Engineer: The target is a 4'-phosphopantetheinyl transferase domain-containing protein from Siphonobacter.

Target sequence: MKELPRVWPLLNRAELRPKGEDFLLKIRNLSGSFPKTSNLKCPTAFDESIFLSKFKQNRMPLVWMRPFDGQGQVALWEITEELEELQHLFRGSPADIATFQEINHPQKQREFLASRILIQTLVESVGETYHGIRKDIYDKPFLHNTNSHFSLSHSLRFAAVIWHPVERVGIDIEPISEKLAVVSHKYLSETEQEHAQKNLRKLGIYWTGKEALYKLYGEKKLSFKGNILIEPFSEESLHITGWIRTETESKSYQLEVIAVEDCILTVVAE

Starting nanobody, numbered sequentially: EVQLVESGGGLVQAGGSLRLSCVASGIKYGLKSMAWYRQPPGNERDWVATIFGPIIKYADSVKGRFTVSRDNAKNTLYLQMNSLEPEDTATYYCWDNSREIWGQGTLVTVSS

Predicted complex (target, then binder):
């Protein structure tokens, strides 16, 4: 259903504004049921063309880039292109090309190419040269030949990237799914499990928040259950507080939570 | 410091074509992430198309009829509009995503 328009309760009436923030309005996952206005069935005199136009005019684009944390940037891309088109768009570094040639699954090839096109585009849009990605001994990716920081995440449908010239960053995007409930005891403390109570949206926020913090930190040996903790929040929270607690430090972070259709996108900077 | 100036609007009969231009001044890094929006009379702005590096996306209502292109040497974003319909009547705006800057708009009127 990624090609079909959606009706959003927050988009009814004059929700969209001509200002820049209106274009960058967060894509909100309307938890639970949507209004049933898209299925109105009027027996006579109903102009379906006018009705559909009225409900479709507020659809947010699923490809965007916006400022983040001062000098940083975050971008999202809904991957609708077929593999052949992505290969045509791809310019990549020699290392990217070599890595791509090792990938055999077509869907994984699509995700890889989309993520590399996206990060290269973002880096160039801020005036830097893209020299490819390398990984350190912890398998954390770094941009080659720069001191800037980035993080990327992708799912079946989306690629997402965050960049910052000076601050460490983290990003994660994940579909809301029952899989997160099945293993919640492995990534949530007892208190966090009690707060979440198998609510799939809360679990998505917990998981993406902990993943984003883990990526920001960059070293292995952090336990999601013991070292990365999220303060209680509501399903509607757009900002949450997380903690990284180790033997040597305890530091809090403000995370931004963005609904992207049936996915949660969570971003953080130091 | 960055300014966007649209041009190319005007009156055209249904079925006709127009090419809009958006010239950017003060740009240091080229036109990497840009979009076109339109505002029909008495309505809110609607997204038309986005270009982000090699990535190009179109709203369903214009797909197949409109084409976005870019000339970085001239700092110019284009919107080629074909098979115009009266519903395409609007003020068209270009938008720089990374800088969050609007142009002043150019009016397109499609007569039946």
């Amino acid at each position: 259903m990624k090609e079909l328009p959606r009706v959003w309760p927050l988009l009814n009436r004059a929700e969209l504004r001509p200002k820049g923030e209106d274009f960058l309005l967060k894509i909100r996952n309307l938890s639970g049921s949507f209004p049933k206005t898209s299925n109105l069935k009027c027996p006579t005199a109903f102009d379906e063309s006018i009705f559909l136009s009225k409900f479709k005019q507020n659809r947010m684009p699923l490809v965007w880039m916006r400022p983040f944390d001062g000098q940083g940037q975050v971008a999202l891309w809904e991957i609708t292109e077929e593999l052949e088109e992505l290969q045509h768009l791809f310019r990549g570094s020699p290392a990217d090309i070599a890595t791509f040639q090792e990938i055999n699954h077509p869907q994984k090839q699509r995700e890889f190419l989309a993520s590399r096109i996206l990060i290269q585009t973002l880096v160039e849009s801020v005036g830097e040269t893209y020299h490819g990605i390398r990984k350190d001994i912890y398998d954390k990716p770094f941009l080659h030949n720069t001191n800037s920081h980035f993080s990327l995440s992708h799912s079946l449908r989306f690629a997402a990237v965050i960049w910052h010239p000076v601050e460490r960053v983290g990003i994660d995007i994940e579909p809301i799914s029952e899989k997160l409930a099945v293993v919640s005891h492995k990534y949530l403390s007892e208190t966090e499990q009690e707060h979440a109570q198998k609510n799939l949206r809360k679990l998505g926020i917990y998981w993406t928040g902990k993943e984003a913090l883990y990526k920001l930190y960059g070293e292995k040996k952090l336990s999601f259950k013991g070292n990365i903790l999220i303060e209680p929040f509501s399903e509607e929270s757009l900002h949450i507080t997380g903690w990284i607690r180790t033997e040597t430090e305890s530091k809090s972070y403000q995370l931004e939570v963005i609904a992207v259709e049936d996915c949660i996108l969570t971003v953080v900077a130091e | 410091e960055v300014q966007l100036v649209e041009s190319g609007g005007g009156l055209v009969q249904a079925g006709g074509s127009l090419r809009l231009s958006c010239v950017a001044s003060g740009i240091k890094y080229g036109l990497k992430s840009m979009a076109w929006y339109r505002q029909p009379p008495g309505n809110e702005r609607d997204w038309v198309a986005t270009i982000f590096g090699p990535i190009i996306k179109y709203a369903d209502s214009v797909k197949g009829r409109f084409t976005v292109s870019r000339d970085n040497a001239k700092n110019t974003l284009y919107l080629q509009m074909n098979s115009l319909e009266p519903e395409d009547t609007a003020t068209y705006y270009c938008w720089d995503n990374s800088r969050e800057i609007w142009g002043q708009g150019t009016l397109v009127t499609v007569s039946s």

Analyst: All structures and binding effects here are model predictions, not experimental findings.

Engineer: How should F52W/G53D/I55V, in CDR2, compare with the starting design, our reference?

Analyst: Binding is likely to be greatly impaired. In the reference, Phe52 nestles among target Val63, Met65, Ala75, Leu118 and Thr121, Gly53 grazes Thr121, and Ile55 lies against Trp77 and Ile117. The mutant has no reliable pose. A larger ring, an added charge or a shorter side chain could each disturb this largely hydrophobic patch.

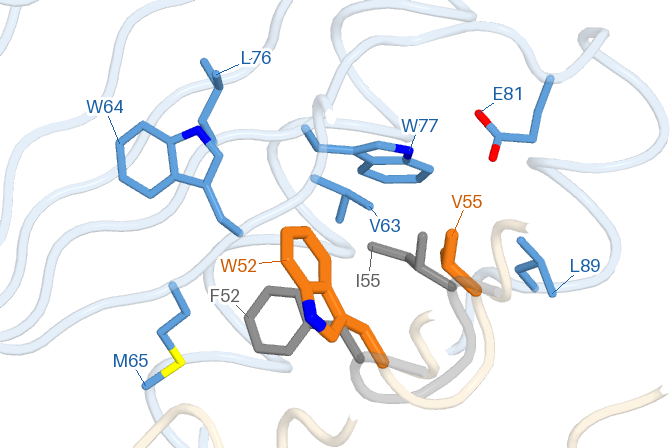
F52W and I55V overlaid on the reference pose near target Val63, Met65 and Trp77, with old side chains gray, new ones orange and target residues blue. Only one of the repeated predictions is pictured each time, with dashes for its possible hydrogen bonds; the text goes by what most predictions agree on, which may be fewer bonds.

Engineer: Does W95V/S98Q, in CDR3, make a better or worse binder?

Analyst: Neither; it is predicted to stay comparable. Position 95 has no lasting target contact with either side chain, and Gln98 meets target Met65 as serine does. The pose shifts, trading contacts with target Val63 and Pro67 for one with Arg59. The reference stands.

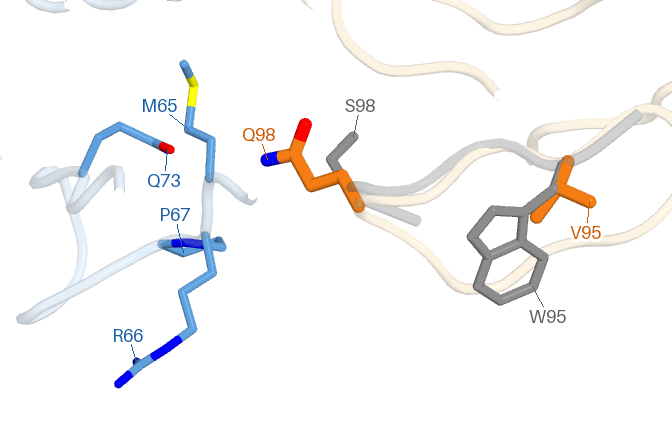
S98Q and W95V near target Met65 and Pro67, with the old binder overlaid on the new pose.

Engineer: Is binding preserved, improved or reduced by Y29H/P54D/K57Y?

Analyst: Preserved, in the prediction. In CDR1, His29 keeps target Gly127 but loses Val126. In CDR2, Asp54 exchanges proline's packing on target Leu89 and Ile117 for a salt bridge with Arg91. Tyr57 gives up lysine's salt bridge with target Glu81, instead packing on Pro61 and Glu81 and hydrogen bonding to Trp77 and Glu81. Gains and losses may cancel, and nothing is kept.

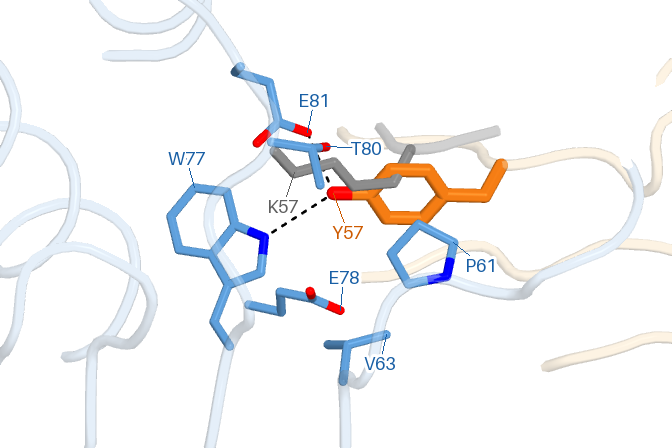
K57Y beside target Pro61, Trp77 and Glu81.

Engineer: What is expected of K32L/E100Q?

Analyst: Likely weaker binding than the reference. Leu32, in CDR1, still touches target Glu124 and Ser125, but offers that acidic spot no positive charge. Gln100, in CDR3, loses glutamate's contact with target Pro67, and binder Phe52 slips off target Ala75. Neither mutation can be blamed individually.

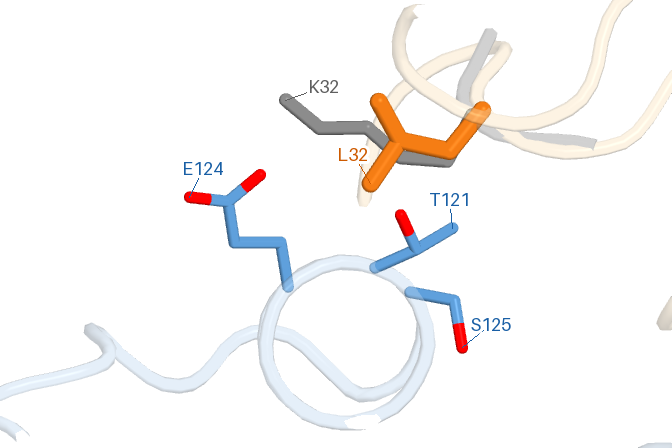
K32L beside target Glu124 and Ser125.

Engineer: Better or worse with P54H/N97F/E100Y?

Analyst: A much worse binder is predicted, with no dependable pose. Pro54 normally rests on the target's helical residues Leu89 and Ile117, while CDR3's Asn97 brushes Met65 and Pro67, and Glu100 touches Pro67. Aromatic rings at all these positions may be too bulky.

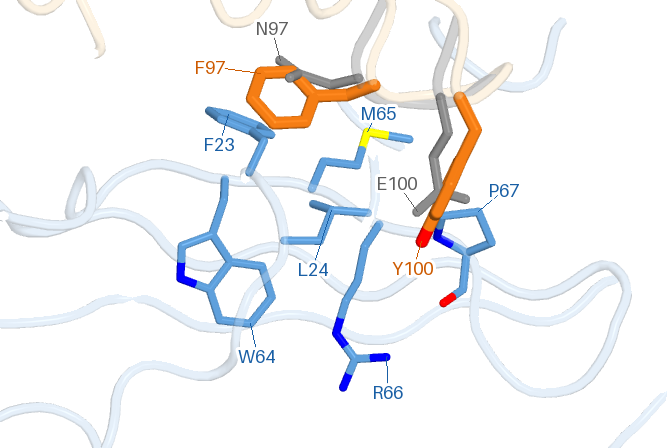
E100Y and N97F overlaid on the reference pose near target Met65 and Pro67.

Engineer: What happens to binding after G53A/N97S/S98I?

Analyst: It is predicted to fall sharply, and the pose becomes uncertain. The original residues sit lightly against the target, Gly53 by Thr121 and the CDR3 pair by Met65, so lost contacts explain little. Altered loop shape is one possibility.

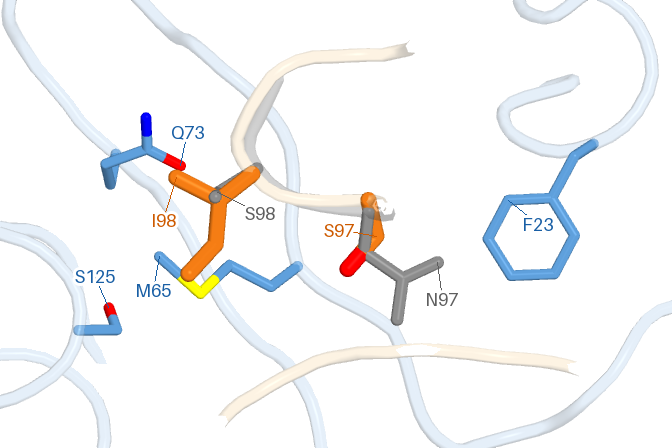
S98I and N97S overlaid on the reference pose near target Met65 and Gln73.

Engineer: How does Y29F/G53K/P54S compare?

Analyst: Likely far weaker than the reference, without a trustworthy pose. Phe29 keeps the ring that lies against target Val126 and Gly127, so I suspect CDR2 more. Replacing adjacent glycine and proline could reshape the loop that presents binder Phe52 and Ile55.

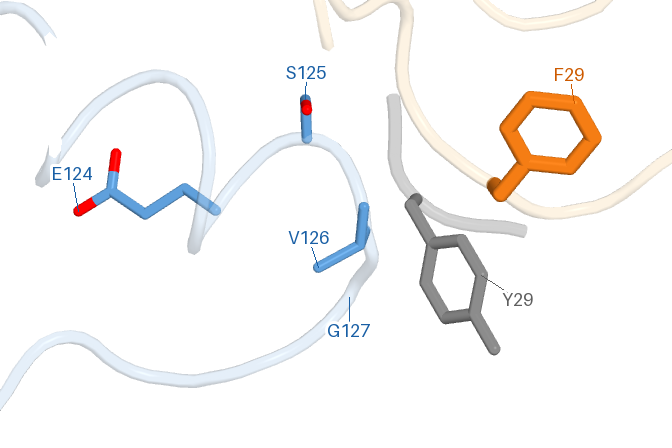
Y29F overlaid on the reference pose near target Val126 and Gly127.

Engineer: Does K57Y/N97D give a better or worse binder?

Analyst: A much better one, as modelled, and it becomes the reference. Lys57 hydrogen bonds to target Thr80 and the Glu78 backbone and pairs with Glu81. Tyr57 instead lays its ring against Pro61, Val63 and Glu81, hydrogen bonding to Trp77 and Glu81. Asp97 turns a glancing contact into packing and a hydrogen bond to the backbone of target Met65, on a strand. K57Y also appears in an earlier, neutral mutant with different partners, so the credit belongs to the pair.

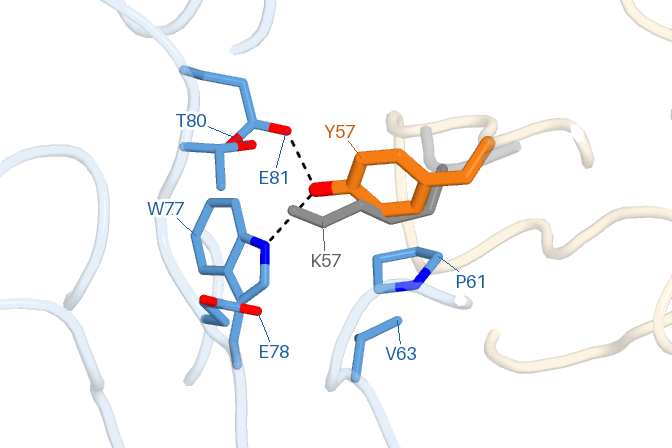
K57Y among target Pro61, Val63, Trp77 and Glu81.

Engineer: Does G53S/Y57V/S98R preserve, improve or reduce binding?

Analyst: A large reduction is predicted, with no credible pose. Valine cannot supply Tyr57's side-chain hydrogen bonds, and arginine may crowd the site where Ser98 touches target Met65 and hydrogen bonds through its backbone to Gln73. Losing Gly53 may contribute too.

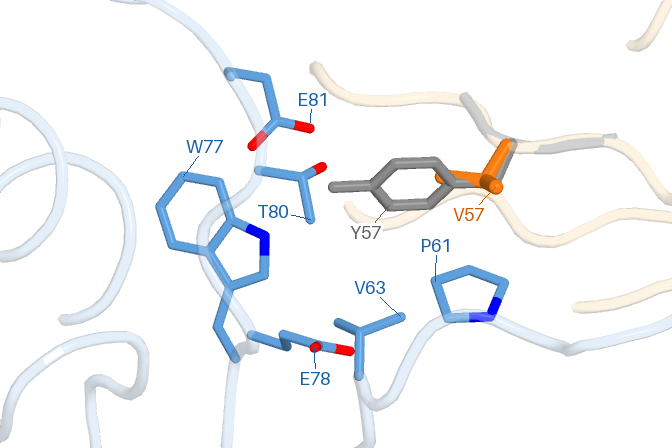
Y57V overlaid on the reference pose near target Trp77 and Glu81.

Engineer: What is the outlook for Y29W/F52S?

Analyst: Likely severely impaired relative to the reference; no convincing pose emerges. Tryptophan adds bulk beside target Gly127. Probably more important, serine removes the ring that bridges the target's strand residues Val63 and Met65 and helical Leu118 and Thr121.

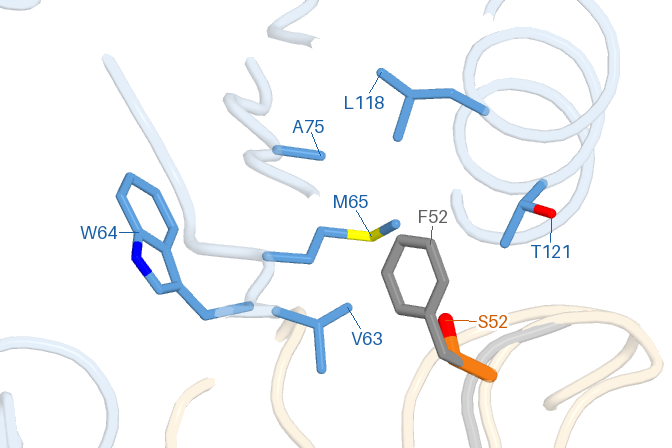
F52S overlaid on the reference pose near target Val63, Met65 and Leu118.

Engineer: Is G53H/S98N/E100M a better or worse binder?

Analyst: Worse, by prediction. His53 still only skims target Thr121, so a large residue can fit there. Asn98 hydrogen bonds to target Gln73 and the Met65 backbone, while Met100 leaves Arg66 and Pro67 for Glu15. The shifted binder gains contacts with target Pro18, but its Lys32 loses a salt bridge to target Glu124. The new contacts apparently do not compensate.

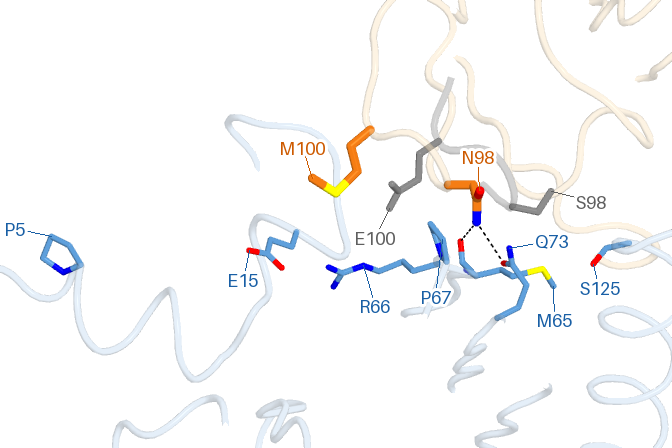
S98N and E100M with target Glu15, Met65, Pro67 and Gln73.

Engineer: How does binding respond to Y29R/F52Y/E100Y?

Analyst: It is expected to drop steeply, leaving no reliable pose. Arginine replaces the ring by target Gly127, and Tyr100 removes an acid next to target Arg66. Tyr52 would push a hydroxyl into a mostly nonpolar site. Larger, smaller and more polar replacements for Phe52 all accompany poor predictions, though never as lone mutations.

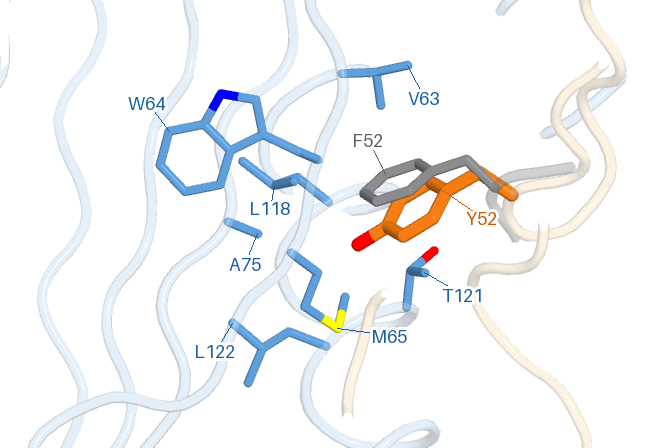
F52Y overlaid on the reference pose near target Met65, Leu118 and Thr121.

Engineer: Where does S33L/Y57V stand?

Analyst: Likely below the reference in binding. Leu33, in CDR1, moves from serine's place on target Met65 to Val63 and Trp64. Val57 retains only target Pro61, losing the hydrogen bonds to Trp77 and Glu81. That suggests tyrosine's reach and hydroxyl matter, although binder Lys32 also loses its salt bridge.

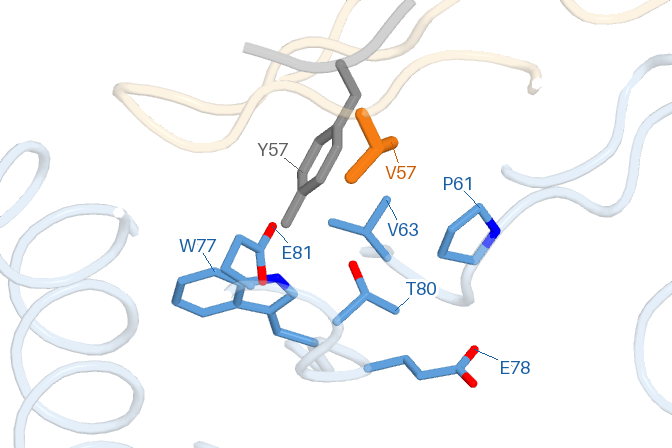
Y57V with target Pro61, Trp77 and Glu81.

Engineer: Better or worse with Y29H/K32G/I56K?

Analyst: A better binder is predicted, and it becomes the reference. His29 touches target Val126 as well as Gly127. Gly32 gives up the salt bridge with target Glu124, and CDR2 position 56 has no stable contact before or after. As the pose shifts, binder Phe52 regains target Ala75 and Asp97 forms a salt bridge with target Arg66. Removing lysine's bulk may allow that reseating, but no mutant isolates it.

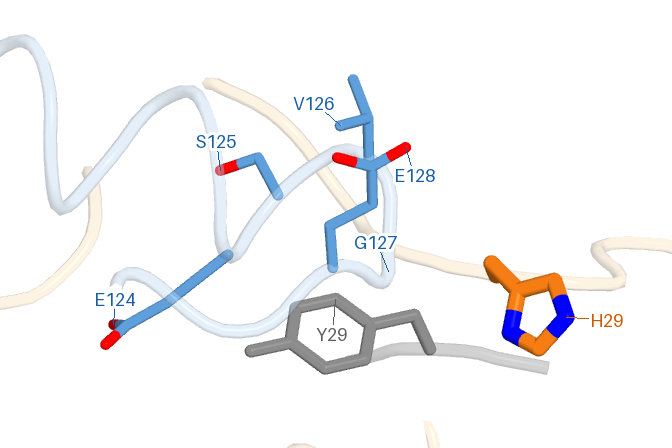
Y29H beside target Val126 and Gly127.

Engineer: Is binding preserved, improved or reduced by T50V/A59W/R99N?

Analyst: Improved, in the prediction, so these mutations are kept. In CDR2, Val50 replaces threonine's hydroxyl with a methyl and adds target Pro61 to its Met60 contact. Trp59 reaches target Asn58, which alanine does not. CDR3 position 99 stays without a regular partner. Framework Trp47 and Asp60 gain hydrogen bonds to target Asn58, so a closer fit to this target loop may explain the gain.

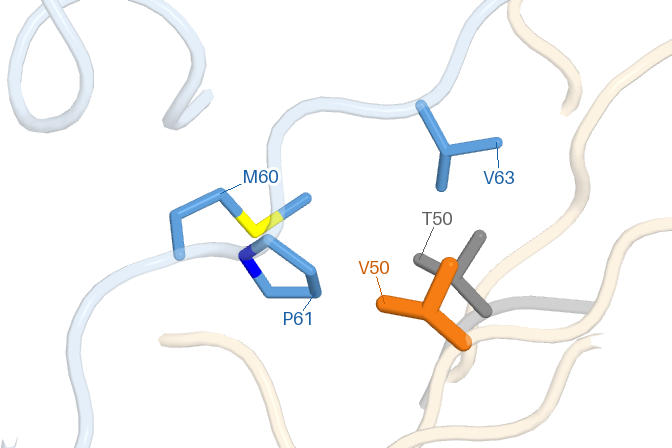
T50V beside target Met60 and Pro61.

Engineer: Which design is best overall?

Analyst: That one, carrying Y29H/K32G/T50V/I56K/K57Y/A59W/N97D/R99N. It has a confidently modelled interface and is predicted to bind far better than the start.

Final sequence: EVQLVESGGGLVQAGGSLRLSCVASGIKHGLGSMAWYRQPPGNERDWVAVIFGPIKYYWDSVKGRFTVSRDNAKNTLYLQMNSLEPEDTATYYCWDDSNEIWGQGTLVTVSS

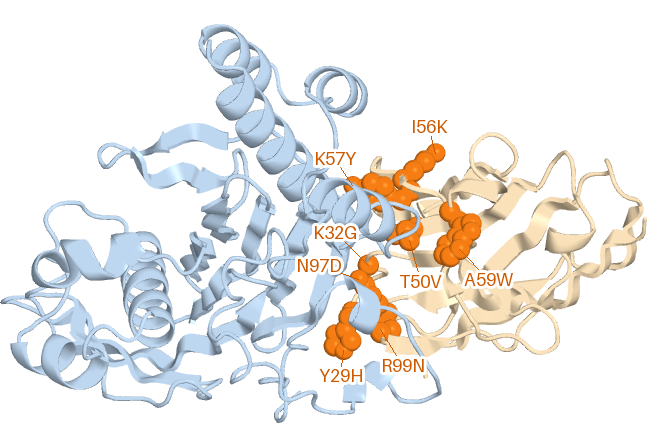
The final complex, target pale blue and binder pale orange, with side chains that differ from the start as orange spheres.

Engineer: What does this target want from a binder?

Analyst: The predictions favor a hydrophobic CDR2 core: phenylalanine at 52 between the target's strands and helix, with Pro54 on target Leu89 and Ile55 on Trp77 and Ile117. They favor tyrosine at 57, packing and hydrogen bonding around target Trp77 and Glu81, together with aspartate at 97 to engage the Met65 backbone. Nonpolar Val50 and aromatic Trp47 and Trp59 suit the target loop from Asn58 to Pro61. In CDR1, they favor His29 with small residues at 32 and 33.

They argue against replacing Phe52 or Gly53, shrinking Tyr57 to valine, or putting tyrosine at 100. Every mutant combines several mutations, so these preferences remain inferences.